The surface that this nanobody covered on its target, a single-stranded DNA-binding protein from an Actinomycetota bacterium, had two neighbouring parts. Strands and loops displayed a leucine and a phenylalanine, while a helical stretch offered acidic side chains and small alanines.

Target sequence: MADNTITLVGNLTRDPELRFTANGRAVASFGIAVGRRYQVNGEWQEQTSYFNVTAWGDLGENAAASLSKGTRIVVTGRLEQREYTTREGDKRTAIDVIADELGPSPRR

Starting nanobody: QVQLQESGGGLVQAGGSLRLSCAASGNITSSNPMGWYRQAPGKEREFVAGIFLRYTSYADSVKGRFTISRDNAKNTVYLQMNSLKPEDTAVYYCAARLRGSEPHYWGQGTQVTVSS

Predicted starting complex, target first:
Amino acid sequence: MADNTITLVGNLTRDPELRFTANGRAVASFGIAVGRRYQVNGEWQEQTSYFNVTAWGDLGENAAASLSKGTRIVVTGRLEQREYTTREGDKRTAIDVIADELGPSPRR
Amino acid sequence: QVQLQESGGGLVQAGGSLRLSCAASGNITSSNPMGWYRQAPGKEREFVAGIFLRYTSYADSVKGRFTISRDNAKNTVYLQMNSLKPEDTAVYYCAARLRGSEPHYWGQGTQVTVSS
């Protein structure tokens, strides 16, 4: 069965938060900032995109143990859409990255 | 094989306090997720509190009343239960998950009974 895949390289925007579900399964969450550089008339420009990352089980525990705000990582995983309602009553959608693998990225 | 032994349960009046202890047979509390779960008669076992590294987590029903802590030198995890309610009556289980291991390890349980 095919599933979507995504690879992101970026820096954690905050320390991971770690929670345990009712069955004791670990889940970690954090943000990742992904930069893109390009030139306009010979001048470098930069654009940053932000993604929410969720890591389950052993991966989540390892992320919580080893990662902190600013850490540069490679994330592989899949996208999941979720719906939520704002405090104003508006329906919105969000895209979460569900991690399959996390690794260090020593590039500066 | 990890063995977990709970203690500190008993009968207490509503509004009272108890402190549960979970002694582990191995040197596991500093680097492995540890938690407390409870099961009331006729209900499914539910998460109460967990601790892993610097992180703690609580079920909504106990936030502000229960505190999980540990003493890694004694390989022991604690659950301080304050402002107890009759709804807190249950068998309380300590559980551990060794990193890189699939099985959760469970203690035998300790009864907590809160009378009104």

All structures and binding outcomes described here came from computational prediction, and none was measured. Numbering is sequential along each chain rather than by an antibody scheme, and residues belong to the binder unless marked as the target's.

At the start, Pro33 in CDR1 lay against target Phe20, and framework residues Tyr37 and Phe47 covered the adjoining turn. CDR2 supplied Phe52, Leu53 and Tyr55, which spanned strand and helix. From CDR3, Arg97 formed salt bridges with target Asp58 and Glu61. Each mutant was built on and compared with the best design so far, called the baseline.

Phe52His+Tyr55Leu+Arg99His yielded a binder predicted to grip the target less firmly than the starting baseline. Phe52 had rested against target Leu18, Phe20 and Glu61, Tyr55 had hydrogen-bonded to the backbone of target Pro16 and Ala64, and Arg99 to target Asn62. The mutant could not be placed reliably, so lost packing and hydrogen bonds were only a plausible explanation.

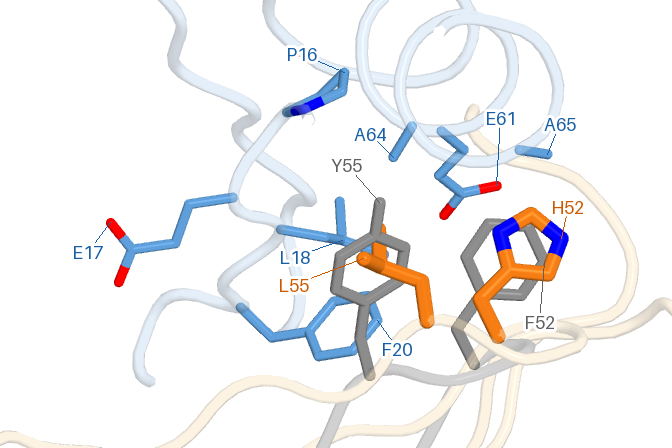
Tyr55Leu and Phe52His near target Pro16, Leu18, Phe20 and Ala64, with old side chains in gray, new ones in orange and target residues in blue. In every panel, a dashed line is a polar contact in that particular model; the text counts only contacts that most of the models share.

Once Pro33Asn+Tyr55Phe+Arg97Lys was introduced, the binder was predicted to bind more tightly, and this mutant became the baseline. Asn33 kept the contact with target Phe20 and added a hydrogen bond to target Glu61, while Lys97 preserved both salt bridges. Phe55, lacking the hydroxyl, gave up the backbone hydrogen bonds but still leaned on target Leu18 and Ala64. The new bond may have outweighed those losses, although no substitution was isolated.

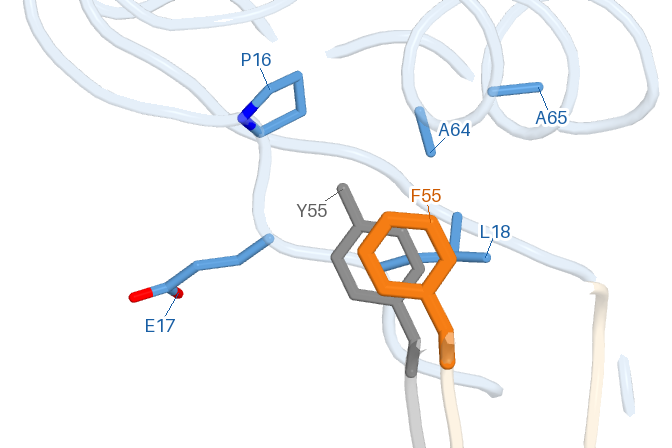
Tyr55Phe beside target Pro16, Leu18 and Ala64.

In the presence of Leu53Pro+Ser101Gly, modelled binding appeared greatly diminished. Leu53 had covered target Ala65, whereas Ser101 had only grazed target Asp58. No dependable complex emerged. Proline restricts a backbone and glycine loosens it, so either could have disturbed its loop.

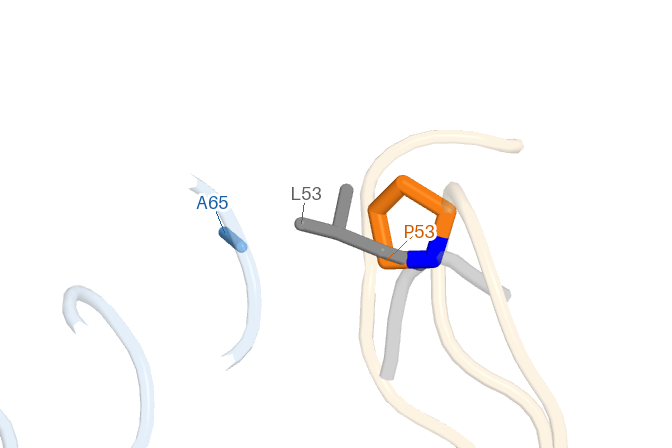
Leu53Pro next to target Ala65.

Asn33Gly+Leu53Phe+Arg54Asp gave a binder expected to hold the target far less firmly than the baseline. Its placement was uncertain, but glycine could not supply the side-chain hydrogen bond to target Glu61. Phenylalanine may also have crowded target Ala65, and replacing Arg54, which had brushed target Ala64, brought negative charge toward an acidic surface.

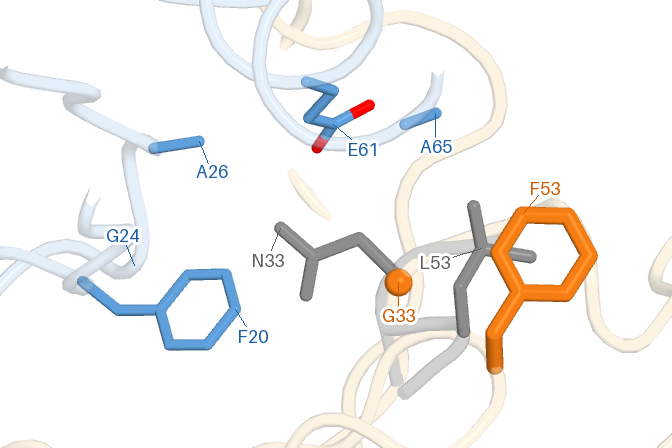
Asn33Gly and Leu53Phe, laid onto the earlier pose, with target Phe20, Glu61 and Ala65.

With Ile51Met+Phe55Thr+Ser57Asn in place, the binder was computed to bind more loosely. It also shifted on the target. Thr55 met target Asp15 instead of target Leu18 and Ala64, and Met51 made no lasting contact. Asn57 left target Arg19 and Phe20 to touch target Glu17 and hydrogen-bond to the backbone of target Leu18. Tyr37 gained a bond to the backbone of target Phe20, but Asn33 lost its bond to target Glu61. The new strand contacts apparently did not repay those lost on the helix.

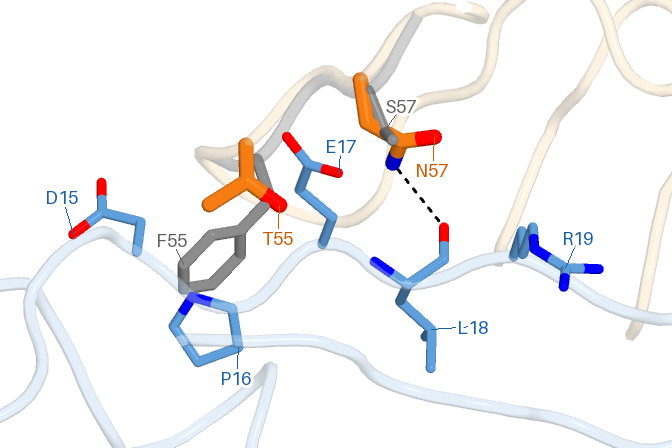
Phe55Thr and Ser57Asn near target Asp15, Glu17 and Leu18, with the old binder laid onto the new pose.

With Gly50Thr+Ser57Tyr, predicted binding fell sharply. Gly50 had been just within reach of target Phe20, and Ser57 had sat against target Arg19 and Phe20. Both substitutions added bulk near the same ring, suggesting crowding, though there was no trustworthy structure to confirm it.

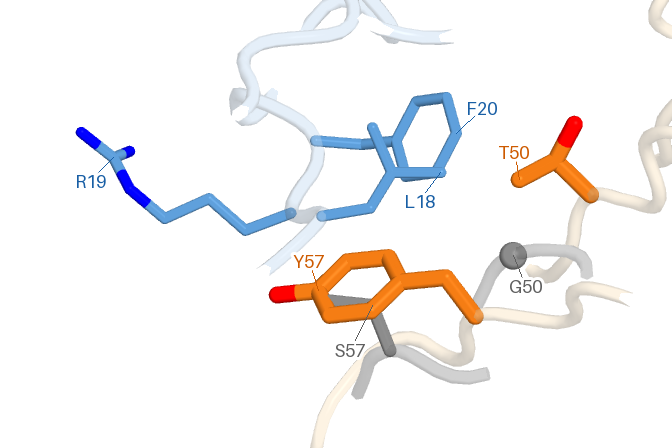
Ser57Tyr and Gly50Thr alongside target Leu18, Arg19 and Phe20.

Asn33Tyr+Arg99Phe+Ser101Gly produced a binder with a much weaker predicted grip than the baseline. Asn33 and Arg99 had hydrogen-bonded to target Glu61 and Asn62, respectively. Large aromatic rings probably suited these polar partners poorly, but the mutant's own contacts could not be established.

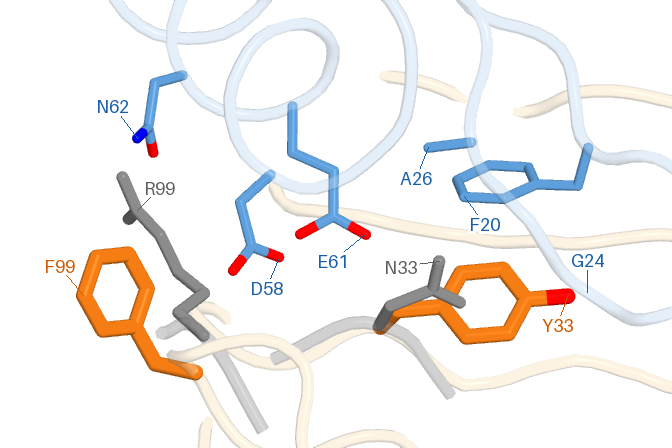
Asn33Tyr and Arg99Phe with target Phe20, Glu61 and Asn62.

Once Arg54Thr+Gly100Ala+His104Glu was introduced, the binder was expected to bind far more loosely. The backbone of Gly100 had hydrogen-bonded to target Asp58, while Arg54 and His104 had made little or no contact. Alanine may have strained the loop, and the more negative charge may have repelled the acidic helix. Without a reliable complex, both ideas remained conjecture.

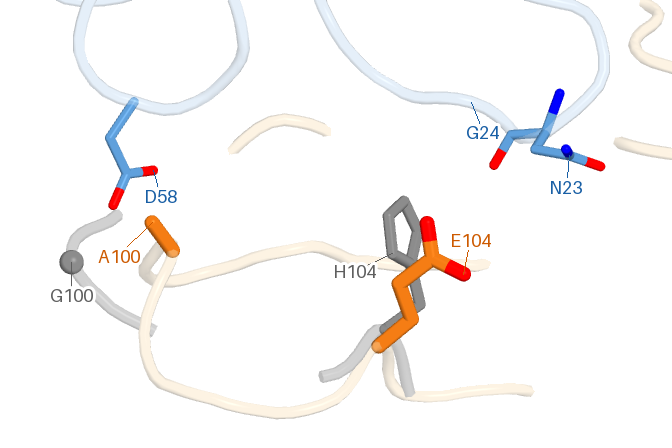
His104Glu and Gly100Ala, laid onto the earlier pose, with target Asn23, Gly24 and Asp58.

In the presence of Phe55Trp+His104Arg, modelled binding appeared enhanced, and both substitutions entered the baseline. Trp55 lay on target Leu18 and Ala64 as phenylalanine had, Arg104 had no consistent partner, and Tyr37 lost touch with target Gly24. These contacts did not explain the gain. The broader indole may have covered the hydrophobic patch better, or the positive charge may have helped from a distance.

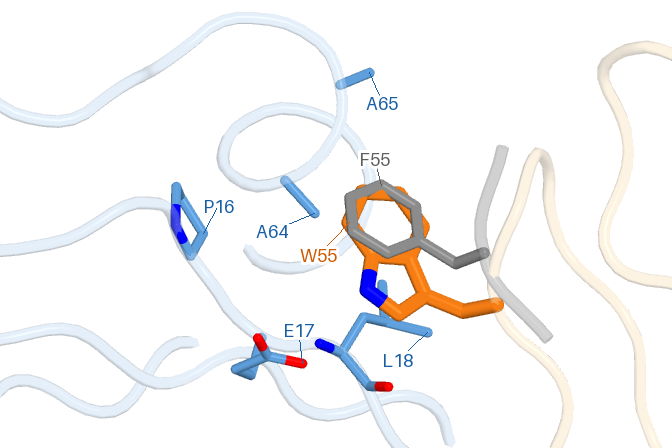
Phe55Trp beside target Glu17, Leu18 and Ala64.

Asn33Tyr alone yielded a binder predicted to grip far less firmly than the new baseline. Tyr33 still touched target Phe20 but lost both the packing and the hydrogen bond with target Glu61, amid small rearrangements elsewhere. This single substitution suggested that a compact amide could engage the carboxylate where a long phenol could not.

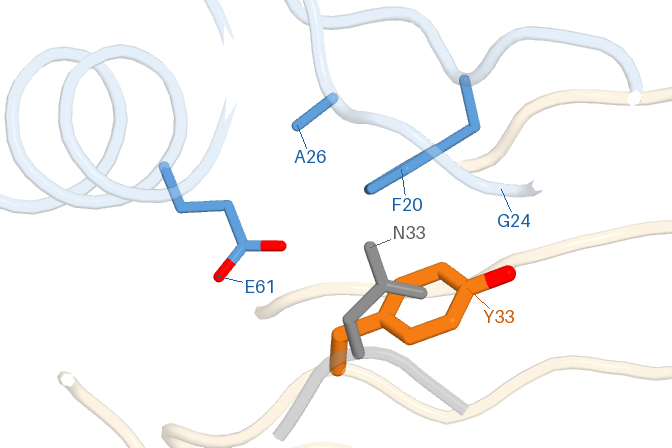
Asn33Tyr among target Phe20, Gly24, Ala26 and Glu61.

After Ile51Leu, the binder was computed to bind about as before, and the baseline kept Ile51. Either isomer only skimmed target Phe20, which may explain the tolerance. Elsewhere, Gly100 lost its bond to target Asp58 and Glu102 approached that same acid, with no evident net cost.

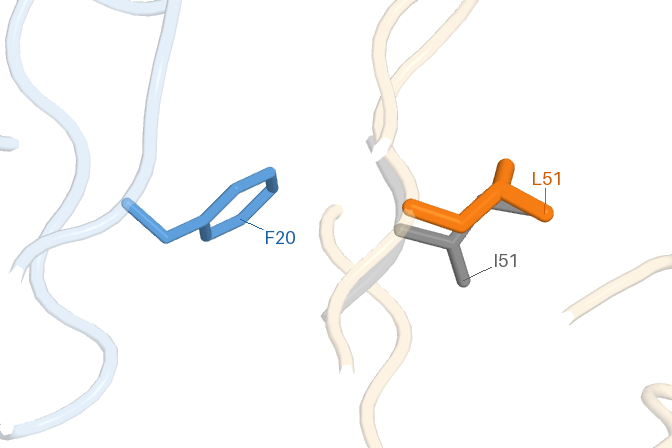
Ile51Leu near target Phe20.

With Leu53Pro+Trp55Val+Glu102Val, predicted binding was greatly reduced. Leu53 and Trp55 had together covered target Leu18, Ala64 and Ala65, whereas Glu102 had lacked a stable partner. The mutant found no convincing position, perhaps because proline and a short valine could not maintain that hydrophobic cover.

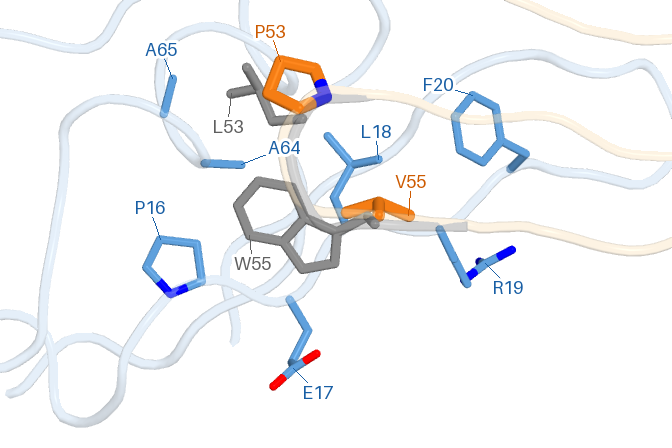
Trp55Val and Leu53Pro, laid onto the earlier pose, with target Leu18, Ala64 and Ala65.

Gly50Ser gave a binder expected to hold on much less firmly than the baseline. Glycine had made only glancing contact with target Phe20, yet adding even a small side chain left the binding mode unresolved. There may have been no room for one, a reading that also fitted the earlier mutant containing Gly50Thr.

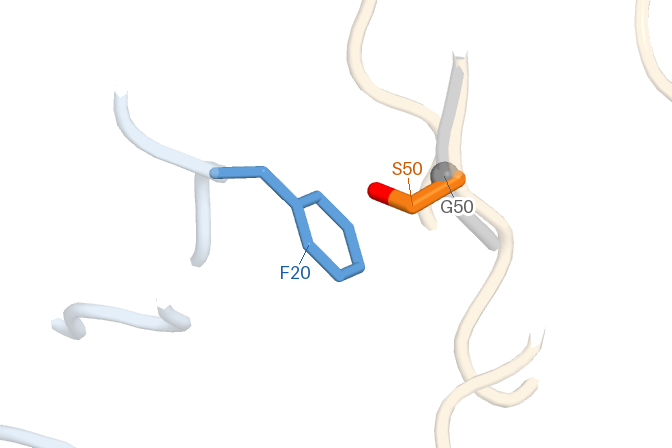
Gly50Ser, laid onto the earlier pose, near target Phe20.

Once Gly50Tyr+Phe52Met+Ser57Lys was made, the binder was predicted to bind far more loosely. Phe52 had pressed against target Leu18 and Glu61, while Gly50 and Ser57 had adjoined target Phe20. The new contacts were uncertain, but crowding around that ring and the loss of a flat aromatic face at position 52 could both have contributed.

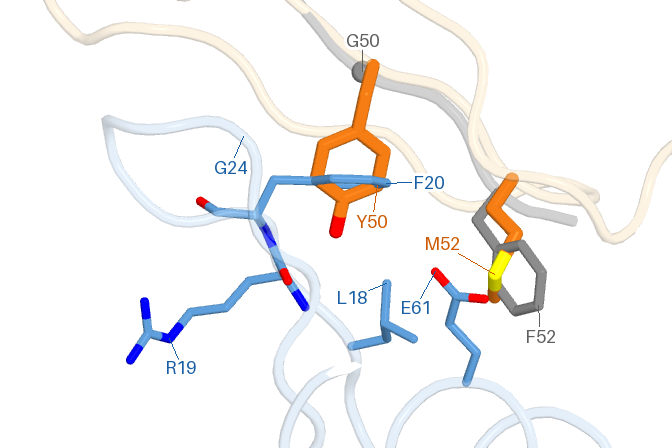
Phe52Met and Gly50Tyr, laid onto the earlier pose, with target Leu18, Phe20 and Glu61.

In the presence of Ser57Asn, computed binding appeared severely diminished. In this baseline, Ser57 had touched target Phe20 and hydrogen-bonded to its backbone. The mutant gave no reliable arrangement. Asparagine can also form hydrogen bonds, so its greater size was the likelier problem, consistent with the displaced binder seen in the earlier mutant carrying it.

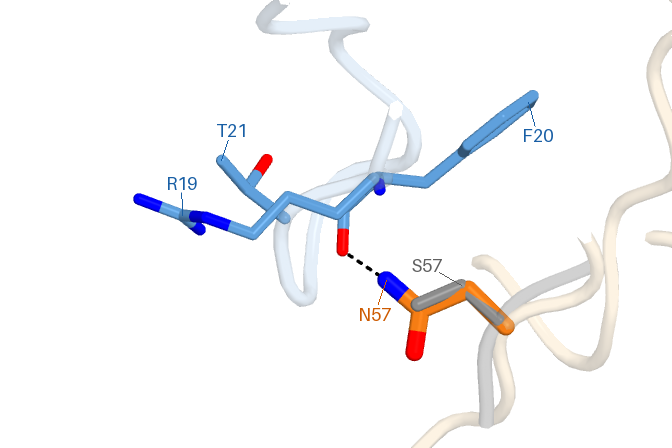
Ser57Asn alongside target Arg19, Phe20 and Thr21.

Ser57Gly yielded a binder predicted to grip the target more firmly, and it became the baseline. Gly57 gave up the serine's hydrogen bond and scarcely reached target Phe20, with which Asn33 also lost contact. However, Trp55 gained a hydrogen bond to target Glu17. Removing the side chain may have let CDR2 settle so that the indole NH could reach this partner.

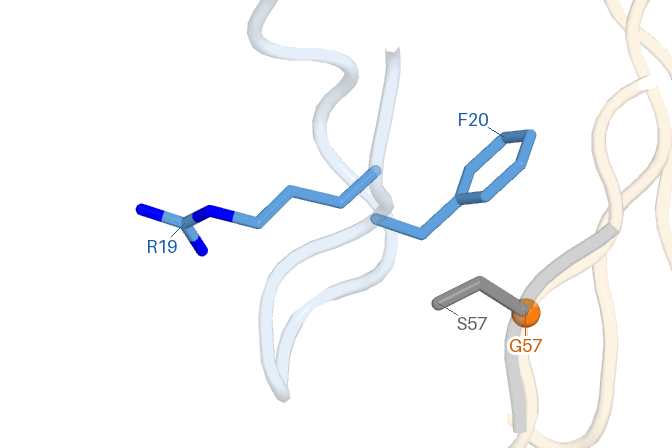
Ser57Gly alongside target Arg19 and Phe20.

The best design overall therefore carried Pro33Asn+Tyr55Trp+Ser57Gly+Arg97Lys+His104Arg. Its predicted binding was far better than that of the starting nanobody, although the interface was modelled with only moderate confidence.

Final sequence: QVQLQESGGGLVQAGGSLRLSCAASGNITSSNNMGWYRQAPGKEREFVAGIFLRWTGYADSVKGRFTISRDNAKNTVYLQMNSLKPEDTAVYYCAAKLRGSEPRYWGQGTQVTVSS

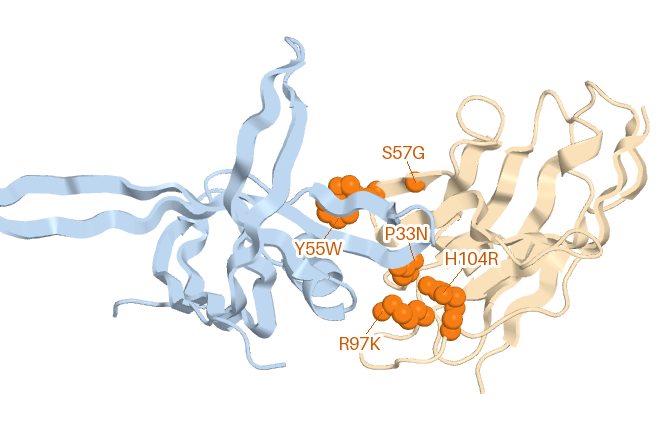
The whole final complex, with the target in pale blue, the binder in pale orange and side chains that differ from the start as orange spheres.

The predictions favored a binder that paired hydrophobic cover with polar partners for the acidic helix. Phe52, Leu53 and Trp55 covered target Leu18, Ala64 and Ala65, with the tryptophan also bonding to target Glu17, while framework Phe47 lay over target Phe20 and the following turn. A compact hydrogen-bond donor, Asn33, engaged target Glu61, and a positive side chain at position 97 paired with target Asp58 and Glu61. Lys97 and Arg104 arrived only with other substitutions, so their individual value remained unknown.

Near target Phe20, the predictions favored glycine at binder positions 50 and 57. The clearest things to avoid were added bulk at those two sites and tyrosine at position 33. Combined mutants also argued, less directly, against proline at position 53, non-aromatic residues at position 55 and extra negative charge on the binder.